# Reshaping a nanobody's interface with flavodoxin

The starting design is a nanobody that sits against a flavodoxin from Urinicoccus, using all three of its CDR loops and part of its framework. The structures and binding outcomes described here are computed predictions, not laboratory measurements.

Target sequence: MAKKTLVLYFSVNQHTELLAKTIQEKIGADIEAVHPVEEYPDNYNVLVTMIKEQIEKNEIPAAKALEHKLEDYDTILVGTPNWWSHIAPPLLGLMQANKVEGKKVGIFATHIGGGIGGIEEAVKKEWPDNDYLESLEIYGDGGSNRDRLVDEWLEKVNLK

Starting nanobody: QVQLQESGGGLVQPGGSLRLSCAASGFTDDIGLMRWYRQAPGEEREFVAFINVRDGKTNYADSVKGRFTISRDNGKNTLYLQMNSLKPEDTAVYFCVATTQIEFDSWGQGTQVTVSS

Modelled complex:
């Protein structure tokens, strides 16, 4: 099989999802969203409280099983919003249940000023024995700059 | 919930100036980023500028750099867009957007800016 890439991401709104889809579209990758077994609530105030508690108490929710088998891919791009410098807990839960090694791993994140935060450290802790690409971080959804920033990143990490 | 109200749009000649305002109300404590977007007829919404609420850092689309300035009034949760040297291609509905710490967006209704002689 020729080299295959999976874009694996978590998003509660459109920011990280839009970035993930932009990456997937440009390289023809497979794509899958991560979902926690217990869905996050729709009510904003309840949601924010729940996320803060998960992060503060290091409570890692279980994630639903993936439709794609991680073993089928030689490159996995993982995407998450930056929540108070932290990886989204459902993505962390998925990674804890699905260890991979010997692959290329890339990290992309959306943020509102915190950049990549502690996301790289968290991903590398869960999936340590992989070849890591330079990470991509984008303010918000990147706006009109998103396509250019993704193109530049994909070229830099040799995924064009 | 955050509610956003834009004002200051209108008709202006090429080379002219306008100042847009956006008043934020409701639960504003969780806002981390404020932005301007615009949408011309038949086009997708386009990023214009953002300001980080905490540290005041700004960023602009290439098409408006040097002509537009985003700012905010710390005491009133009011966002501004000063638009100078306006061109016909700046004609659009301009939207204020507030983004929370977990990246939820609240959008205003928009204000029309028309640049025409």

Numbering is sequential along each chain and follows no antibody scheme.

In CDR3, the binder's I102 rests among target Y44, L47, V48, I51, W83 and W84, and its F104 lies against V12, Y44 and L47. Binder E103 and D105 both hydrogen-bond to target H15. Elsewhere, binder L33 and F50 meet target Y139, while target D141 forms a salt bridge with binder R35 and a hydrogen bond with binder Y37.

Each mutant is made from the best design so far and compared with it.

## D105L

Binder D105, in CDR3, lies against target H15 and hydrogen-bonds to it. Replacing it with leucine is predicted to weaken binding, so aspartate stays.

The mutant cannot be placed on the target with confidence, leaving its contacts unknown. A leucine side chain cannot hydrogen-bond, which probably makes it a poorer partner for the histidine.

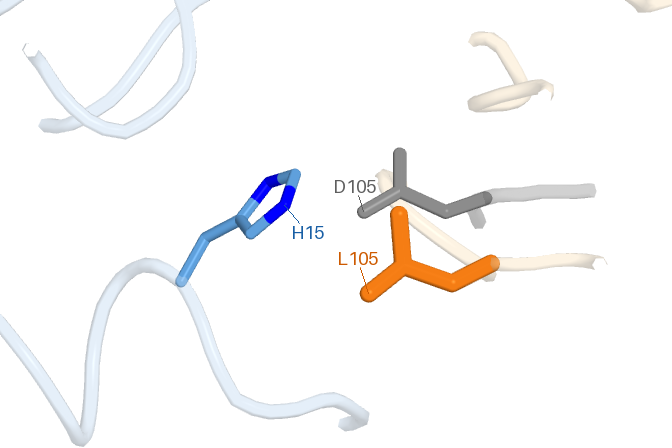
D105L beside target H15, with the old side chain in gray, the new one in orange and the target in blue. Only one of the repeated predictions is pictured each time, with dashes for its possible hydrogen bonds; the text goes by what most predictions agree on, which may be fewer bonds.

## F27Q

In CDR1, binder F27 only grazes target N45. Glutamine here is predicted to strengthen binding, and F27Q is carried forward.

Q27 hydrogen-bonds to N45, although binder E103 loses its bond to target H15. An amide can both donate and accept hydrogen bonds, so it likely suits a neighbouring asparagine better than a loosely held aromatic ring does.

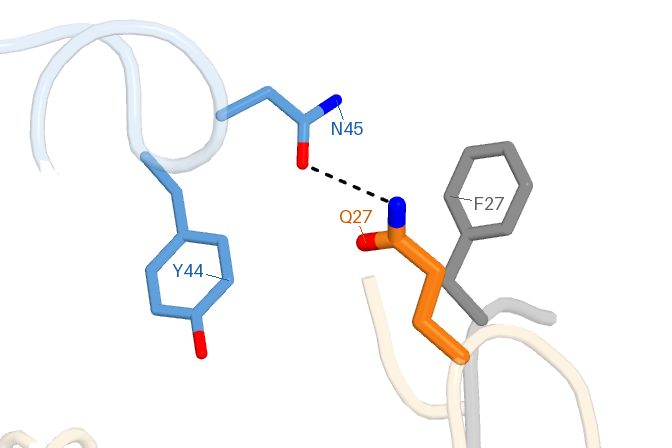
F27Q with target Y44 and N45.

## D105Y

This mutant puts tyrosine in place of binder D105, which still bonds to target H15. The substitution is predicted to weaken binding greatly and is dropped.

No reliable pose emerges. Since both leucine and tyrosine fall short, the site may prefer a small, negatively charged hydrogen-bond acceptor.

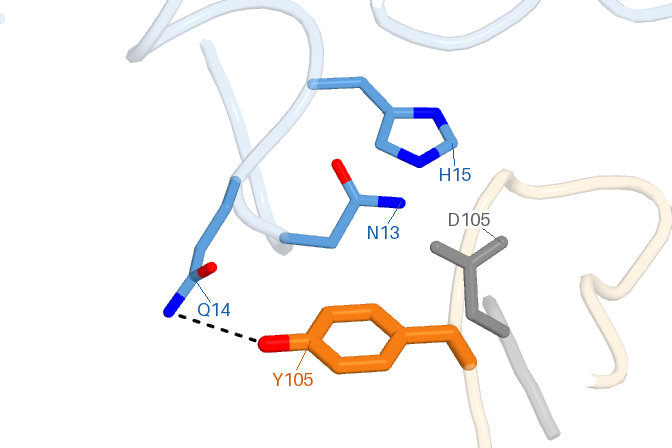
D105Y with target N13, Q14 and H15.

## F104G

Glycine removes the ring of binder F104, which rests against target Y44 and L47. Binding is predicted to weaken sharply, and phenylalanine is retained.

The mutant's placement is uncertain. The ring probably buries a hydrophobic patch that glycine leaves uncovered, and the added backbone freedom may also loosen CDR3.

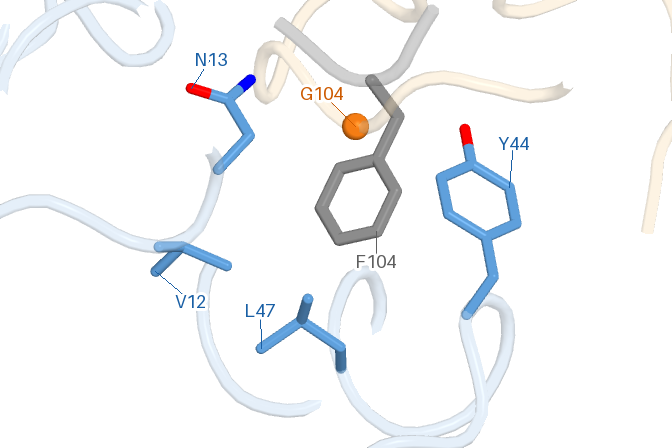
F104G with target V12, N13, Y44 and L47.

## Q101M+E103N+F104T

Three CDR3 residues change together. Binder Q101 touches target W84 and I112, and binder F104 touches Y44 and L47. Binder E103 lies against target H15 and T110, with hydrogen bonds to T110, to the H111 backbone and, through its own backbone, to N13. The combination is predicted to weaken binding greatly and is discarded.

There is no dependable pose to inspect. Losing the ring at 104 is a plausible cause, given F104G, but the three effects cannot be separated.

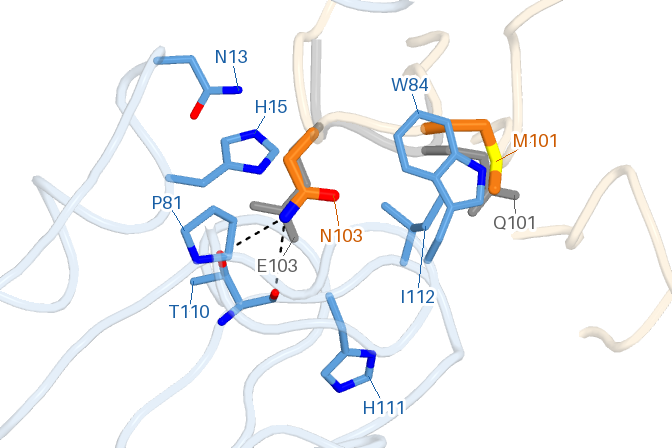
E103N and Q101M with target residues including N13, H15, W84, T110 and I112.

## L33I+T99Y

Binder L33 in CDR1 contacts target I112 and Y139, and binder T99 in CDR3 also contacts I112. Changing them to isoleucine and tyrosine is predicted to weaken binding substantially, so the pair is not kept.

The modelled complex is too uncertain to read. Tyrosine may be too bulky for the space threonine fills, though neither substitution is tested alone.

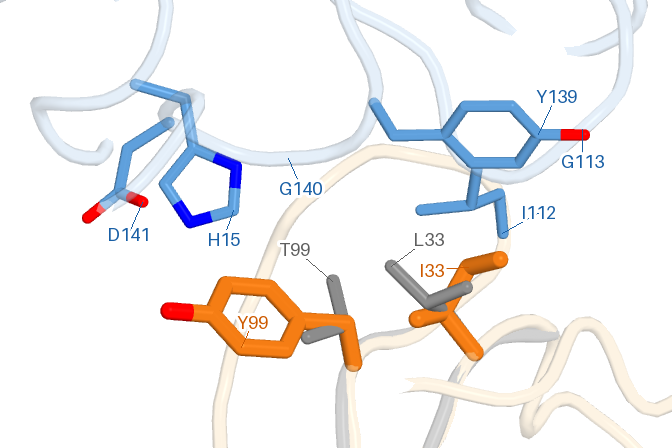
L33I+T99Y laid onto the earlier design's pose, with target residues including H15, I112 and Y139.

## E103L

Leucine replaces binder E103, the glutamate that lies against target H15 and hydrogen-bonds to N13, T110 and the H111 backbone. This is predicted to strengthen binding, and the mutant becomes the best design so far.

L103 fits against target H15, T110 and H111 without those bonds, while binder F104 loses contact with target L47. Burying a carboxylate means stripping away its water, and the glutamate's hydrogen bonds may not have repaid that cost. Leucine fills similar space with no charge to bury.

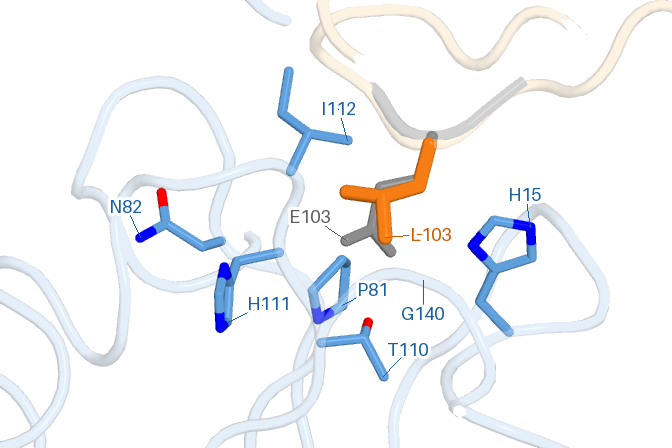
E103L with target residues including H15, P81, T110 and H111.

## N52P

In CDR2, binder N52 hydrogen-bonds to the backbone of target I112. With proline in its place, binding is predicted to strengthen, and the substitution is kept.

P52 sits against target Y139, and binder F47 gains contact with target S144. Proline often pairs well with aromatic rings and also restricts the backbone. Either effect could outweigh the lost bond.

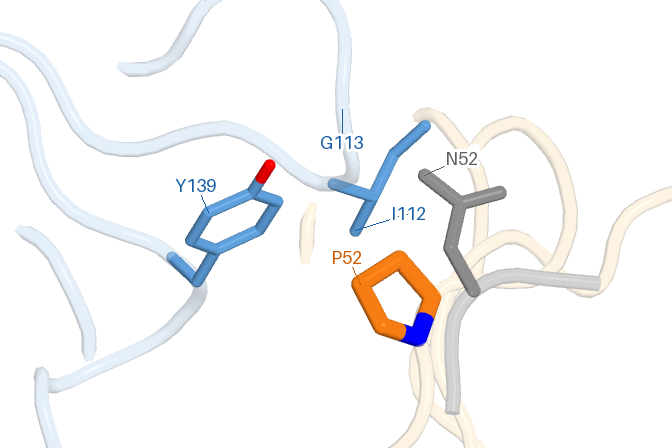
N52P with target I112, G113 and Y139.

## R54G+Q101R+L103G

Binder R54 has no consistent target contact, Q101 touches target W84, and L103 now nestles among target H15, P81, T110, H111 and I112. Placing glycine at 54 and 103 and arginine at 101 is predicted to weaken binding greatly. None is retained.

G54 also lacks a steady contact, R101 shifts to target I112, and G103 makes only a backbone hydrogen bond to target N13. Emptying the space leucine filled is a likely cost, although the other substitutions may contribute.

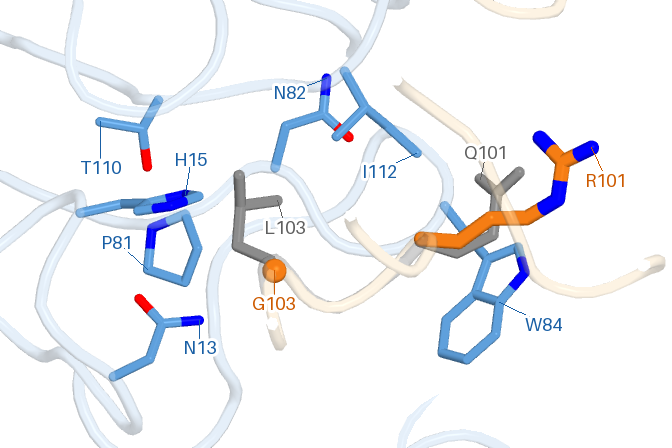
L103G and Q101R with target residues including N13, H15, W84, T110 and I112.

## D55Y

Binder D55 in CDR2 hydrogen-bonds to target Y139. Tyrosine at this position is predicted to weaken binding, leaving the best design so far unchanged.

Y55 finds no steady contact with the target. In this setting, the substitution appears to give up a hydrogen bond for nothing in return.

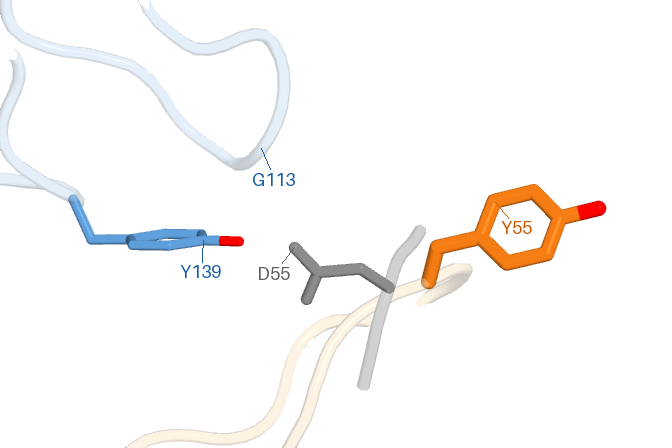
D55Y with target G113 and Y139.

## L33I+F104W

Isoleucine replaces binder L33, currently against target I112, and tryptophan replaces binder F104, against target Y44 and L47. Together they are predicted to strengthen binding, and both are carried forward.

I33 reaches target Y139 as well as I112, and W104 keeps the same partners. Binder N59 gains hydrogen bonds to target S144, while binder Q27 loses its bond to N45. The larger ring may cover the hydrophobic patch more fully, but the gain belongs to the pair. Evidently I33 can be tolerated, which casts more suspicion on T99Y in the earlier double mutant.

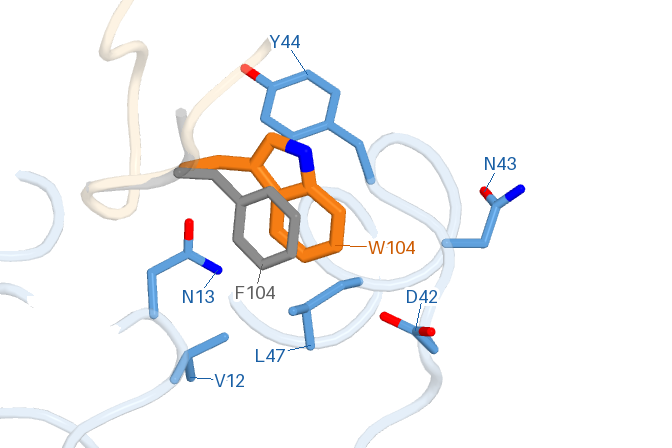
F104W with target residues including V12, Y44 and L47.

## D55Y+T100G+W104F

Binder D55 touches and hydrogen-bonds to target Y139, and binder T100 does the same with target Y44. Binder W104 covers Y44 and L47. Changing them to tyrosine, glycine and phenylalanine is predicted to weaken binding sharply, and the mutant is set aside.

Y55 bonds to Y139 through its backbone, G100 only brushes target I112, and F104 reaches Y44 but not L47. Loosening two contacts around Y44 at once may explain part of the loss.

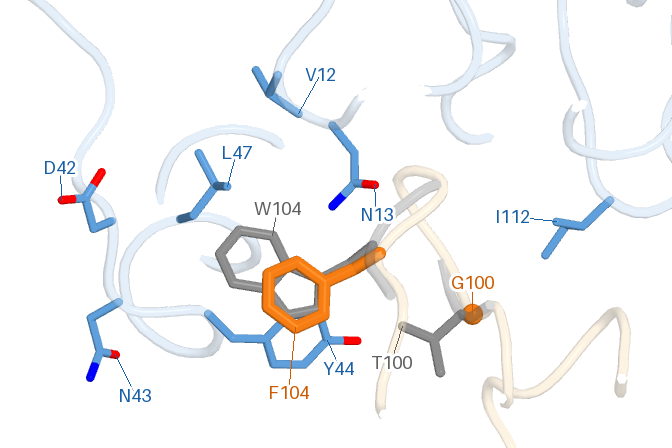
W104F and T100G with target residues including Y44, L47 and I112.

## I33L+T100G

Binder I33, against target I112 and Y139, returns to leucine, while binder T100, bonded to target Y44, becomes glycine. Binding is predicted to stay about the same, so the best design so far keeps I33 and T100.

L33 touches only Y139, and G100 grazes I112. That target isoleucine gains contact with binder T99 and loses it with binder L103. The threonine's bond to Y44 seems dispensable here, or else its loss is offset.

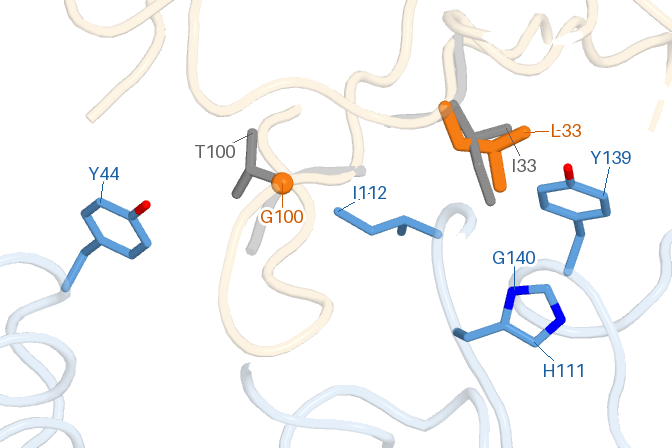
I33L+T100G with target residues including Y44, I112 and Y139.

## D55Y with I33 and W104 in place

Tyrosine again replaces binder D55, which touches and bonds to target Y139, this time as the only change to a design carrying I33 and W104. It is predicted to weaken binding greatly and is not adopted.

Y55 makes only glancing contact with Y139. As before, the ring apparently finds no position that makes up for the aspartate's hydrogen bond.

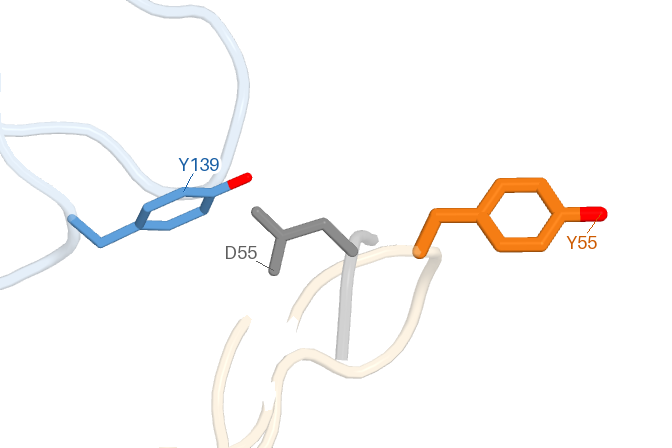
D55Y with target Y139.

## I33L+D55Y+T100G

This mutant combines the substitutions of the previous two. Beforehand, binder I33 contacts target I112 and Y139, binder D55 bonds to Y139, and binder T100 bonds to target Y44. The combination is predicted to strengthen binding and becomes the best design so far.

Y55 now rests against target G113 and Y139, L33 touches Y139, and G100 skims I112. The backbones of binder G32, V53 and R54 all gain hydrogen bonds to Y139. In exchange, target Y44 loses its bond to binder D30 and its contact with binder I102, and binder N59 loses a bond to target N145.

Perhaps L33 and G100 let the loops settle around Y139 in a way that accommodates the new ring. Effects need not add up: a neutral pair and an unfavorable substitution can be favorable together.

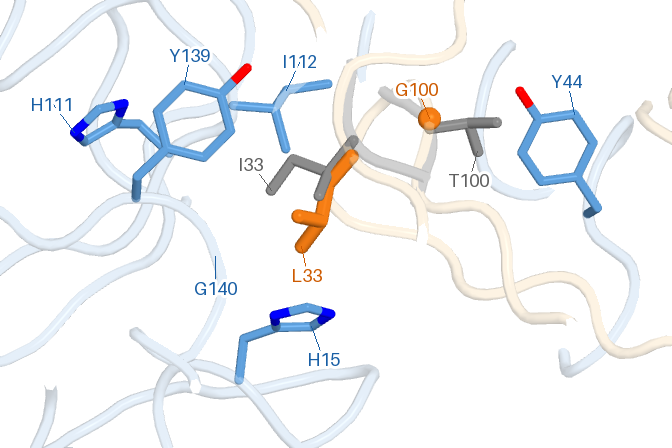
I33L and T100G with target residues including H15, Y44, I112 and Y139.

## T99G

Binder T99 lies against target H15 and I112. Trimming it to glycine is predicted to weaken binding greatly, so threonine stays.

The mutant has no trustworthy pose. The substitution removes a contacting side chain and puts two glycines in a row, which may leave CDR3 too flexible.

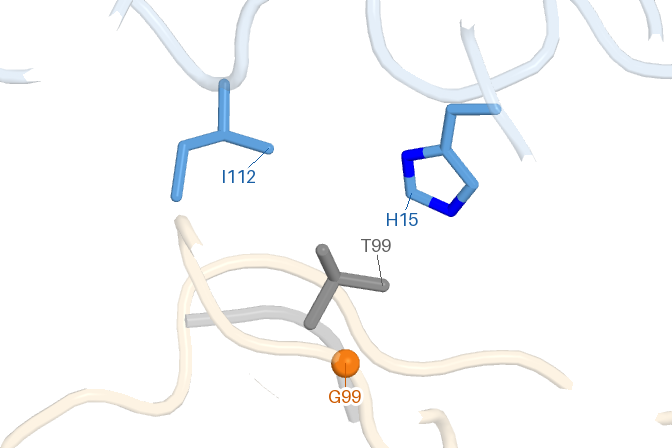
T99G with target H15 and I112.

## G32L

Binder G32 in CDR1 hydrogen-bonds to target Y139 through its backbone. Leucine here is predicted to weaken binding by a wide margin and is rejected.

Its contacts cannot be assigned reliably. A side chain may obstruct the close approach to Y139, or the loop may need a backbone shape that glycine adopts most easily.

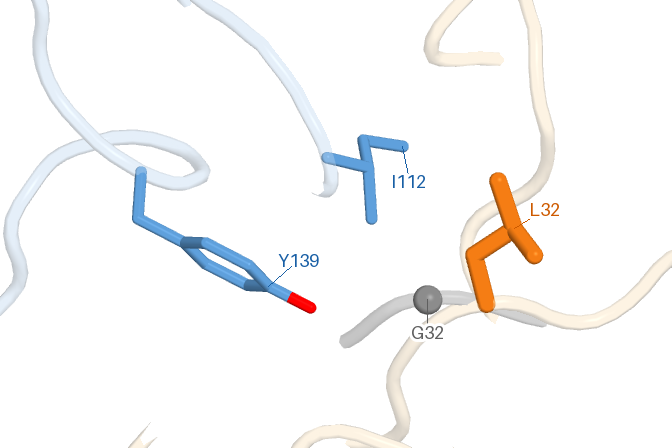
G32L with target I112 and Y139.

## F27Q+N52P+D55Y+T100G+E103L+F104W

The best design overall carries these six substitutions, with position 33 back at its original leucine. It is predicted to bind far more strongly than the starting nanobody, and its interface is modelled with confidence.

Final sequence: QVQLQESGGGLVQPGGSLRLSCAASGQTDDIGLMRWYRQAPGEEREFVAFIPVRYGKTNYADSVKGRFTISRDNGKNTLYLQMNSLKPEDTAVYFCVATGQILWDSWGQGTQVTVSS

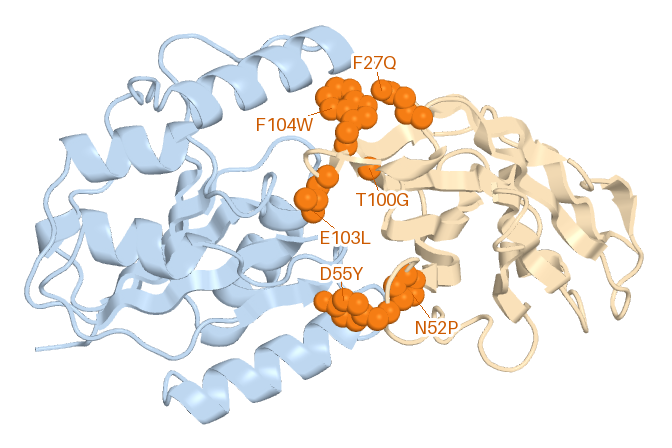
The whole final complex, with the target in pale blue, the binder in pale orange and side chains that differ from the start as orange spheres.

## What this target wants from a binder

The predictions favor a hydrophobic stretch in CDR3. Binder I102 sits among target L47, V48, I51, W83 and W84. Leucine at binder position 103 fills the space by target H15, T110 and H111, and a large aromatic at 104 covers target V12, Y44 and L47. Compact polar residues flank this stretch, with binder T99 against target H15 and I112 and binder D105 bonded to H15.

They also favor enclosing target Y139 with the side chains of binder L33, F50, P52 and Y55 and backbone hydrogen bonds from G32, V53 and R54. Tyrosine at 55 is favored only in the design that also has L33, G100 and W104; in every other comparison, the design with aspartate does better. Binder R35 and Y37 hold target D141 in both the starting and final designs, though they, like I102, are never varied.

The changes to avoid, according to the predictions, are glycine at binder positions 99 or 104, and probably 103; bulk at 32, and probably 99; and leucine or tyrosine in place of D105. A hydrogen bond can be worth trading for a close nonpolar fit, as at 52 and 103, but each trade has to be judged alongside the other substitutions present.